# Nanobody variants against the XerC core-binding domain

The target is the core-binding domain of tyrosine recombinase XerC from Methylobacterium nodulans.

Target sequence: PDLREAAAAWLAVLKTERRFSENTVEAYGRDLRQFLAHLARSGAAPDIPALVALKPRDLRAFMAARRAEGVSGRSLMRALAALRSFARHLD

Starting nanobody, numbered sequentially along the chain: QLQLVESGGGLVQAGGSLRLSCTASGSARWMGWFRQGPGKEREFVAVIDVNDPSTYYVDSVKGRFTISRDNAKNTLYLQMNSLKSEDTAVYYCAAINLSVLPEYYWGKGTRVTVSS

Predicted structure:
């Protein structure tokens, strides 16, 4: 399935099986969407190949761009937690 | 320790075909092929989700390369058709652990040279 389908399944698991609050599920969804949008700006489709080939510089660029947009350190830490959670869902 | 051994590389004329094989001592959900051309970084070529058999490719090889797996032999394949000089590289088999940053278990590589 494409990443949109995988993301929907992941969020459903967080909501129903992991007992995450609605606010947390919404925040995690937004965090993933922001990350995928960042990957699309670098010319790659936001898909499984992008995740499989992700390099440290890609992650650093994402973090720097979010900081330049005014995102707090706390929000960035949540974004990393969301990305880690999503990656575990795909494994 | 997971071990990966590639084979099938060689010299082939442009327009030709080769089939690469990778025998694994264990399994991973995400397995794939990367390649490293002269003076370049190792780049993604293809990956397969062995559980929900879906395949994914870099755009430059779509329609020409096919990744597949023989579960009984624990063997990963890359069928390469319509080869171009740009496909010249050392091809590496990989088992991939997805995380925030992916972790890889690499084979030794097999060289593919496409001549015009």
């Amino acid at each position: 399935p494409d990443l949109r389908e995988a993301a929907a399944a992941w969020l459903a698991v967080l909501k129903t099986e992991r007992r995450f609050s609605e606010n947390t599920v919404e925040a995690y969804g937004r965090d993933l969407r922001q990350f995928l949008a960042h990957l699309a700006r670098s010319g790659a489709a936001p898909d499984i190949p992008a995740l499989v080939a992700l390099k440290p510089r890609d992650l650093r660029a994402f973090m720097a761009a979010r900081r330049a947009e005014g995102v707090s350190g706390r929000s960035l830490m949540r974004a990393l937690a969301a990305l880690r959670s999503f990656a575990r869902h795909l494994d | 320790q997971l071990q990966l051994v590639e084979s099938g590389g060689g010299l082939v004329q442009a327009g030709g075909s080769l089939r690469l094989s990778c025998t694994a001592s264990g399994s991973a959900r995400w397995m794939g092929w990367f390649r490293q051309g002269p003076g370049k970084e190792r780049e993604f070529v293809a990956v397969i989700d062995v559980n929900d058999p879906s395949t994914y490719y870099v755009d430059s090889v779509k329609g020409r390369f096919t990744i597949s797996r023989d579960n009984a032999k624990n063997t990963l394949y890359l069928q390469m058709n319509s080869l171009k000089s740009e496909d010249t590289a050392v091809y590496y088999c990989a088992a991939i652990n997805l995380s925030v940053l992916p972790e890889y278990y690499w084979g030794k590589g097999t060289r593919v040279t496409v001549s015009s």

All structures and binding effects described here are computed predictions, and none has been measured.

## Design 1: L98->K

Binder L98, which rests against target V52 and L90, becomes lysine. The design ranks far worse than the start, which remains the current lead. No reliable binding mode emerges, probably because a charge is costly to bury between these hydrophobic side chains.

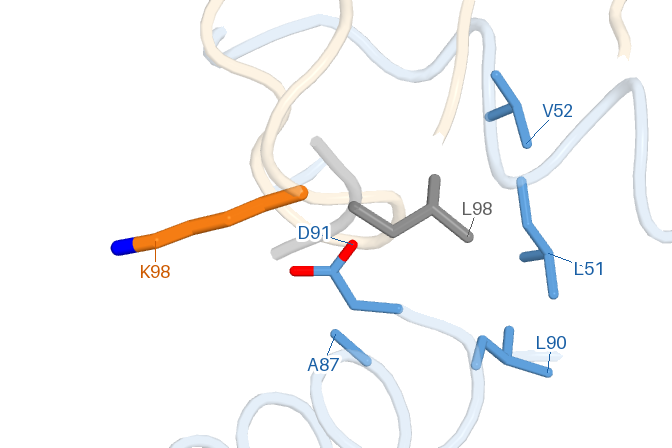
L98->K near target V52 and L90, with the old side chain gray, the new one orange and target residues blue. Each close-up shows one of several predicted models, with close polar atoms joined by dashes; the description keeps to bonds found in a majority of the models.

## Design 2: R29->N + L98->R

Binder R29 hydrogen-bonds to the backbone of target L90 and D91, beside the patch that binder L98 covers. Replacing both ranks much worse. The complex is uncertain, and although the result fits a dislike of charge at 98, the shorter residue at 29 may also contribute.

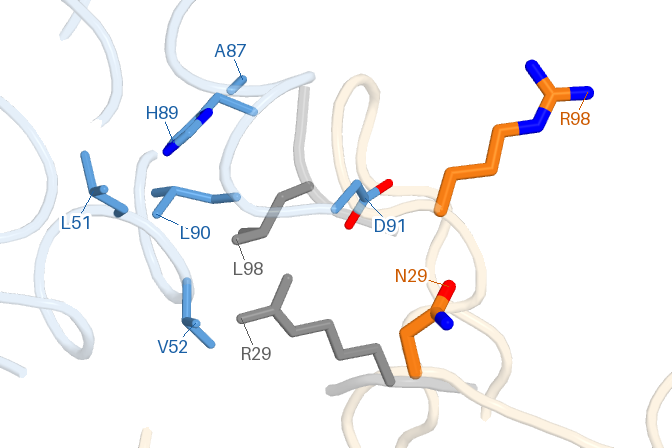
R29->N + L98->R overlaid on the earlier pose, with target V52, L90 and D91.

## Design 3: V100->W

Tryptophan replaces binder V100, a small side chain touching target L59 and R84. The ranking worsens sharply. The nanobody has no dependable placement, suggesting that the indole is too bulky for this space.

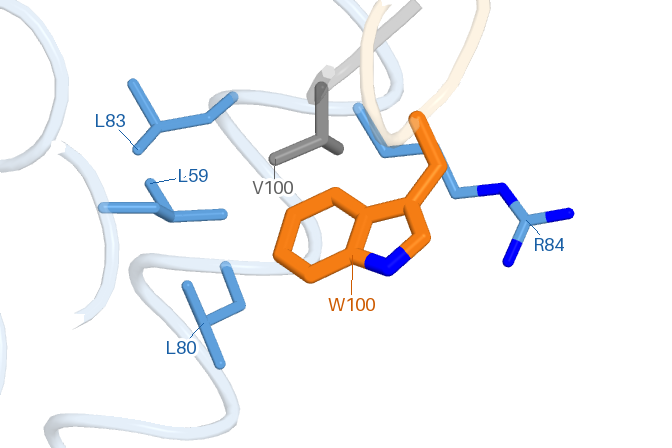
V100->W among target L59, L80, L83 and R84.

## Design 4: P102->K + Y104->F

Binder P102 lies against target V52 and L54, while binder Y104 hydrogen-bonds to the V52 backbone. This pair ranks far worse than the current lead, without a credible docked structure. Lysine brings charge to a hydrophobic contact and phenylalanine lacks the hydrogen-bonding hydroxyl, so either could be responsible.

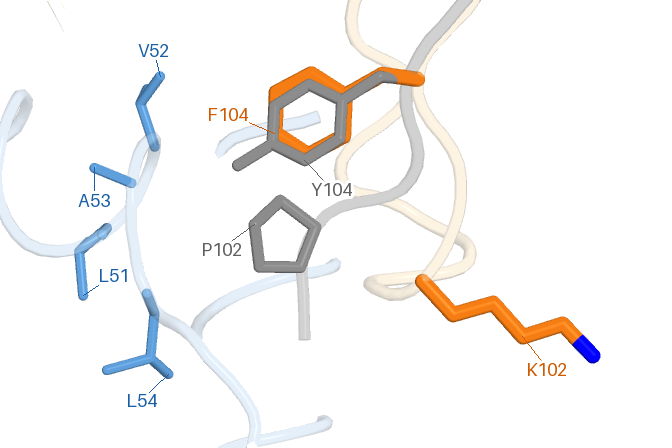
P102->K + Y104->F overlaid on the earlier pose, with target V52 and L54.

## Design 5: V47->A + S54->G

Binder V47 contacts target V52, and binder S54 only grazes target P1. Trimming both gives a much worse ranking and an unresolved binding mode. Lost hydrophobic contact or added flexibility from glycine might explain it.

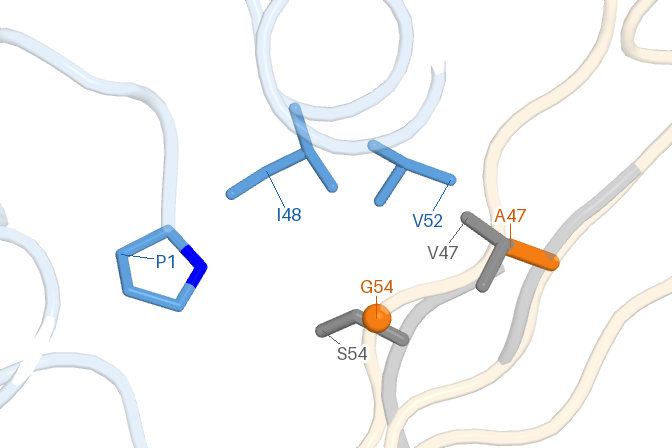
V47->A + S54->G overlaid on the earlier pose, with target P1, I48 and V52.

## Design 6: P102->I

Binder P102, next to target V52 and L54, now changes alone to isoleucine. The design ranks far worse, and its position on the target is uncertain. Hydrophobicity is apparently insufficient here, and proline's compact ring or its restraint on the loop may be what matters.

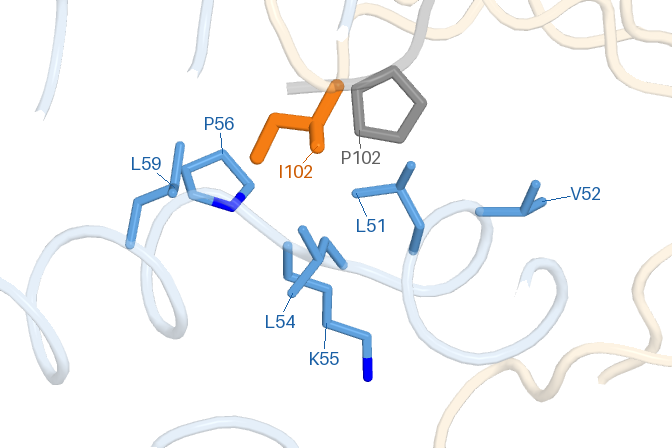
P102->I beside target V52 and L54.

## Design 7: L101->I

Binder L101, which touches target L54, P56 and L59, becomes its isomer isoleucine. The variant ranks better and becomes the current lead. I101 keeps the same partners, while binder L98 gains contact with target D91 and binder V100 with target L83. Branching closer to the backbone may subtly reseat the loop.

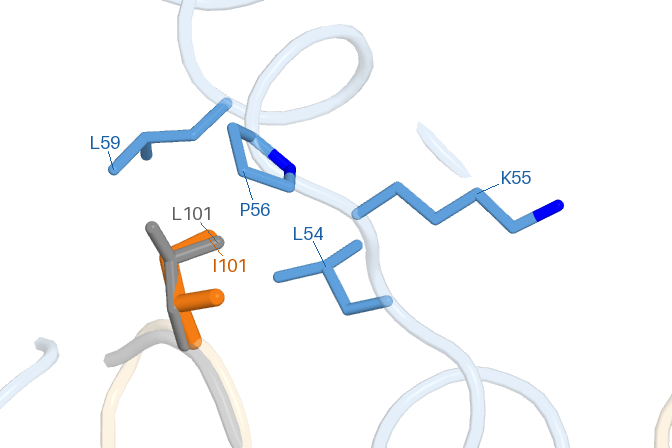
L101->I against target L54, P56 and L59.

## Design 8: D52->R + N97->R

Binder D52 has no consistent target partner, and binder N97 just brushes target D91. With arginine at both positions the design ranks better, and both swaps carry forward. Binder R97 forms a salt bridge with target D91, whereas binder R52 still lacks a partner. The charge pair is the likelier cause, though it is not tested alone.

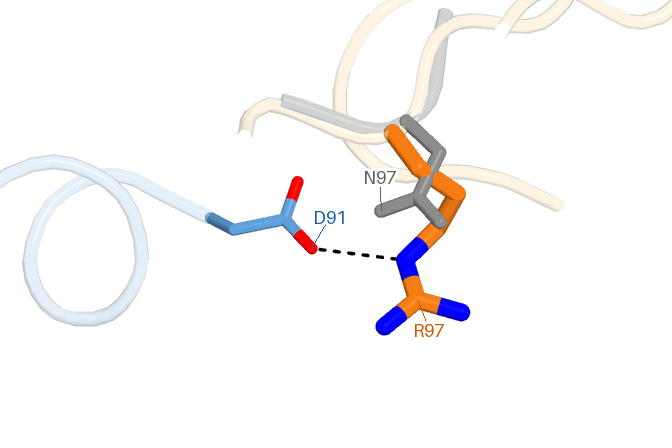
N97->R beside target D91.

## Design 9: L98->T

In the current lead, binder L98 contacts target V52, L90 and D91, and its backbone hydrogen-bonds to D91. Threonine here ranks much worse. It adds hydrogen bonds to target A87 and D91 but no longer reaches target V52. Polar contacts seem a poor substitute for leucine's hydrophobic coverage, consistent with the lysine and arginine variants.

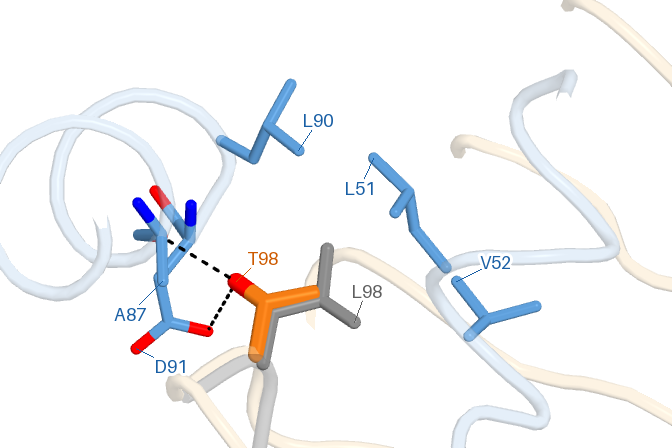
L98->T among target V52, A87, L90 and D91.

## Design 10: W30->I

Isoleucine replaces binder W30, which leans on target I48 and hydrogen-bonds to the backbone of target L90. The result is a far worse ranking. I30 only skims target I48 and V52, and binder F44 and V47 both lose contact with V52. The indole probably supplies both reach and a hydrogen-bond donor, helping to seat neighboring residues.

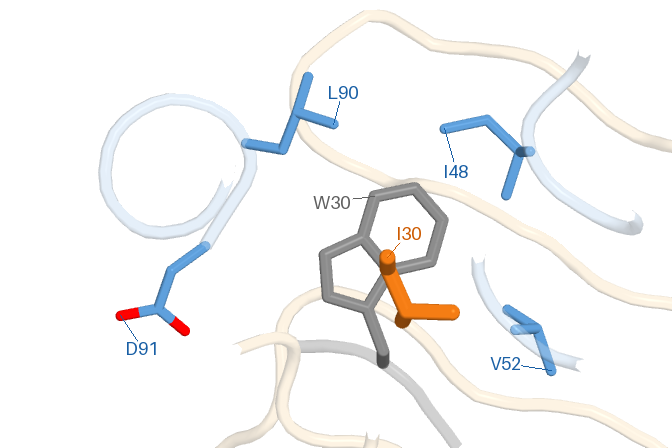
W30->I near target I48, V52 and L90.

## Design 11: Y56->M + Y104->V

Binder Y56 covers target I48 and P49, and binder Y104 bonds to the backbone of target V52. Exchanging both tyrosines ranks much worse. M56 retains its partners, but V104 makes no lasting contact and binder V47 separates from target V52. The missing hydrogen bond is a plausible cause, though losing the ring at 56 may also count.

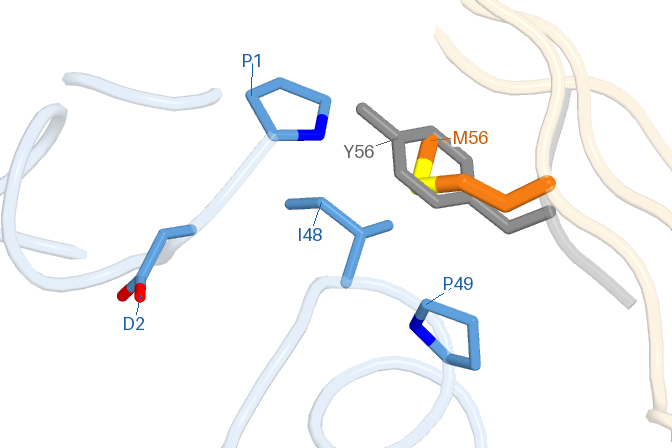
Y56->M beside target I48 and P49.

## Design 12: I101->L + E103->D

Binder I101, against target L54, P56 and L59, returns to leucine, while binder E103, without a regular partner, is shortened. The ranking is about the same, and the current lead stays. L101 keeps those contacts and adds target K55. The contacts do not explain why leucine holds level here after trailing isoleucine in design 7.

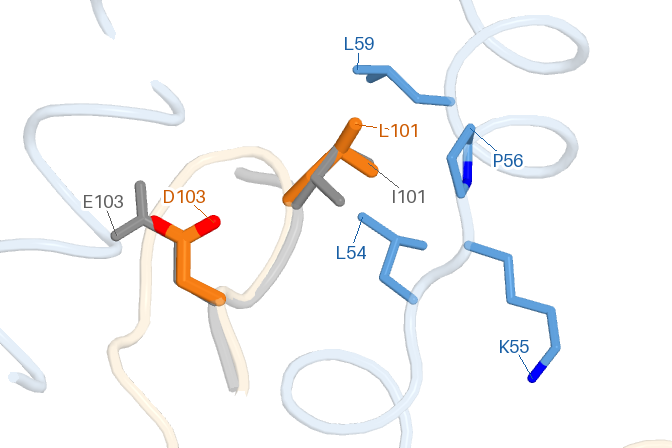
I101->L + E103->D with target L54, K55, P56 and L59.

## Design 13: Y56->L

Binder Y56 alone changes, putting leucine where the ring meets target I48 and P49. This ranks far worse and yields no trustworthy complex. Aromatic faces often stack well on proline, and a branched aliphatic side chain may not reproduce that fit.

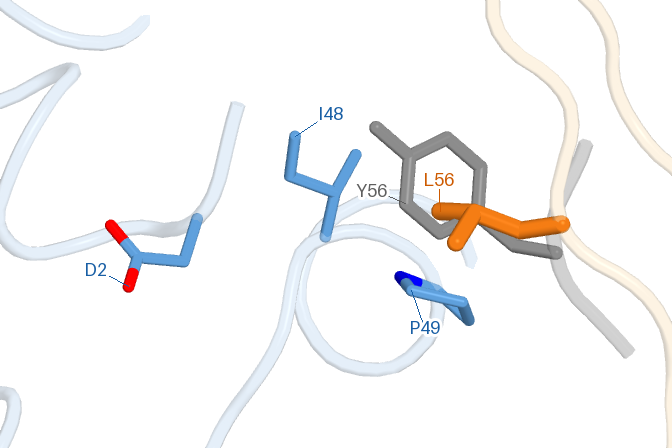
Y56->L near target D2, I48 and P49.

## Design 14: R29->I + Y56->K

Binder R29 hydrogen-bonds to the backbone of target L90, and binder Y56 sits over target I48 and P49. Together the swaps rank much worse, leaving the binding mode undefined. Isoleucine cannot make that side-chain bond, and lysine puts charge on a nonpolar patch, so both may hurt.

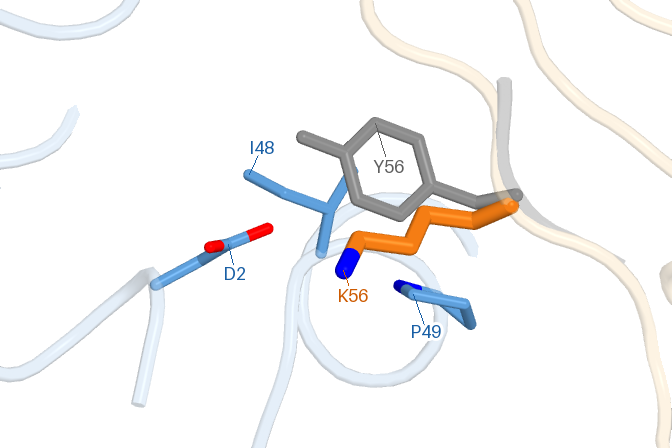
Y56->K overlaid on the earlier pose, with target D2, I48 and P49.

## Design 15: S99->N + I101->T

Binder S99 lightly touches target A87, while binder I101 meets target L54, P56 and L59. The design ranks roughly level with the current lead and is not carried forward. N99 grazes target R84 and A87, and T101 keeps L54 and L59 but loses P56. Position 101 appears to tolerate a smaller, partly polar residue, at least in this pairing.

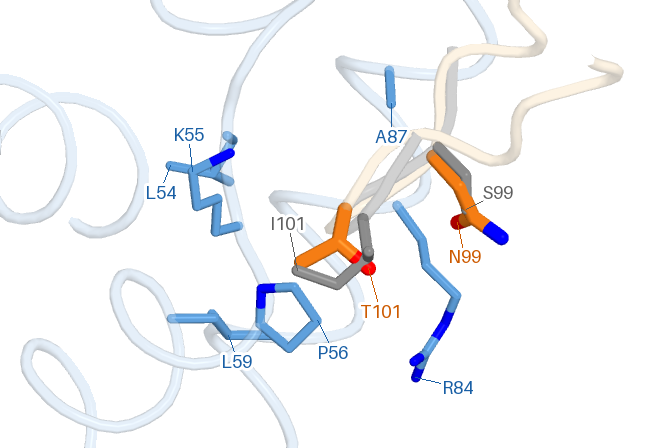
S99->N + I101->T with target L54, P56, L59, R84 and A87.

## Design 16: V100->S + Y104->H

Binder V100 nestles against target L59, L83 and R84, and binder Y104 bonds to the backbone of target V52. A far worse ranking follows the two swaps. H104 preserves the hydrogen bond, but S100 makes only glancing contacts, and binder R97 loses its salt bridge to target D91. Reduced hydrophobic filling at 100 is a likely reason, although histidine cannot be excluded.

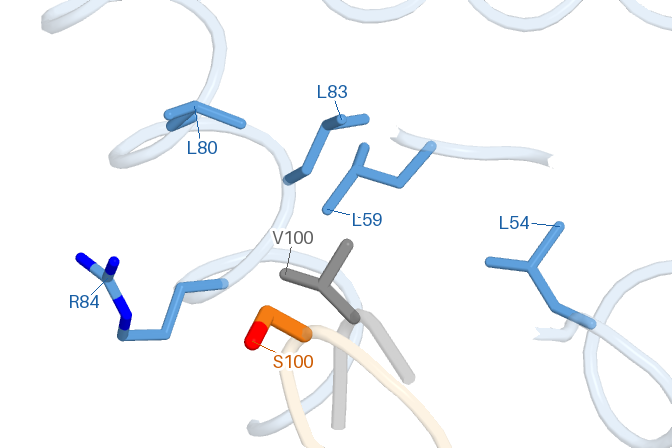
V100->S among target L59, L83 and R84.

## Design 17: R29->G

Glycine removes the side chain of binder R29, which hydrogen-bonds to the backbone of target L90. The design ranks much worse. G29 scarcely reaches target D91, binder R97 loses its salt bridge to that residue, and binder F44 parts from target V52. Arginine at 29 may therefore steady more of the interface than its own contact suggests.

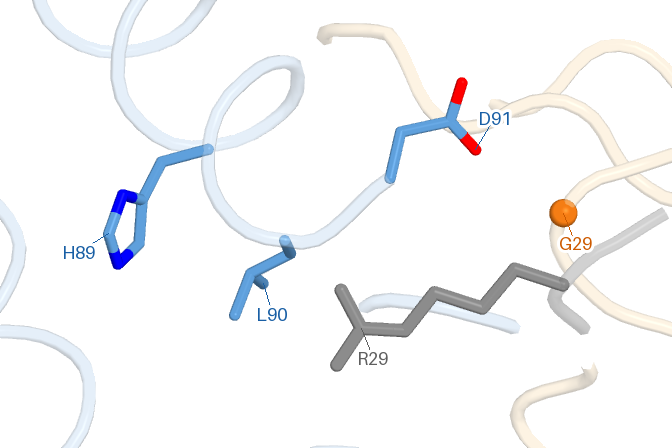
R29->G near target H89, L90 and D91.

## Design 18: S99->R + I101->V

Binder S99, in marginal contact with target A87, becomes arginine, and binder I101, on target L54, P56 and L59, becomes valine. This combination ranks better and takes over as the current lead. R99 forms a salt bridge with target D91, while V101 touches target K55, P56 and L59. The new charge pair plausibly helps, but neither swap is tested separately.

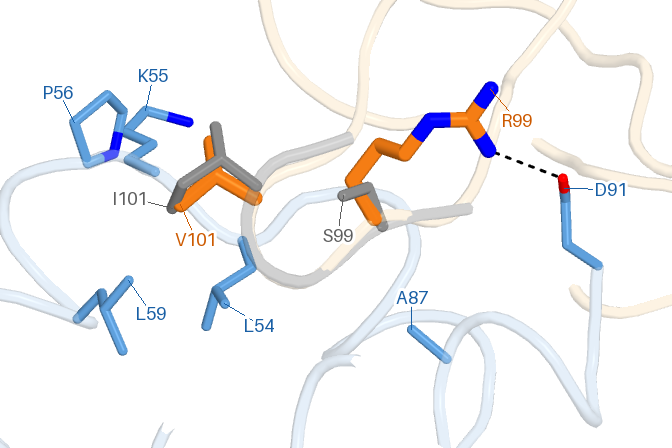
S99->R + I101->V with target K55, P56, L59, A87 and D91.

## Final design and target preferences

Design 18 is the best overall, ranking far better than the start with a confidently predicted interface. It carries D52->R + N97->R + S99->R + L101->V.

Final sequence: QLQLVESGGGLVQAGGSLRLSCTASGSARWMGWFRQGPGKEREFVAVIDVNRPSTYYVDSVKGRFTISRDNAKNTLYLQMNSLKSEDTAVYYCAAIRLRVVPEYYWGKGTRVTVSS

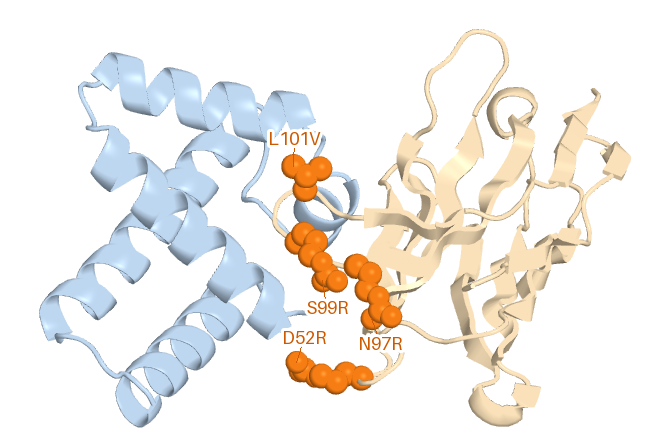
The final complex, with the target pale blue, the binder pale orange and side chains that differ from the start as orange spheres.

The predictions favor closely fitted hydrophobic side chains around target V52, supplied by binder F44, V47, I96, L98 and P102. They also favor a small nonpolar residue at binder 100, facing target L59 and L83, and aromatic binder W30 and Y56 over the target I48 and P49 patch. Binder 101 is more permissive, with leucine, isoleucine, threonine and valine all appearing in competitive designs.

Around this core, the favored designs keep hydrogen bonds from binder R29 and W30 to the target L90 backbone, and from binder Y104 to the target V52 backbone. Arginine at binder 97 or 99, within reach of target D91, accompanies better rankings, although each arrives with a second swap. The changes to avoid, according to the predictions, are charged or polar residues at binder 98, a bulky residue at 100, replacement of P102, and loss of the large side chains at 29, 30 and 56.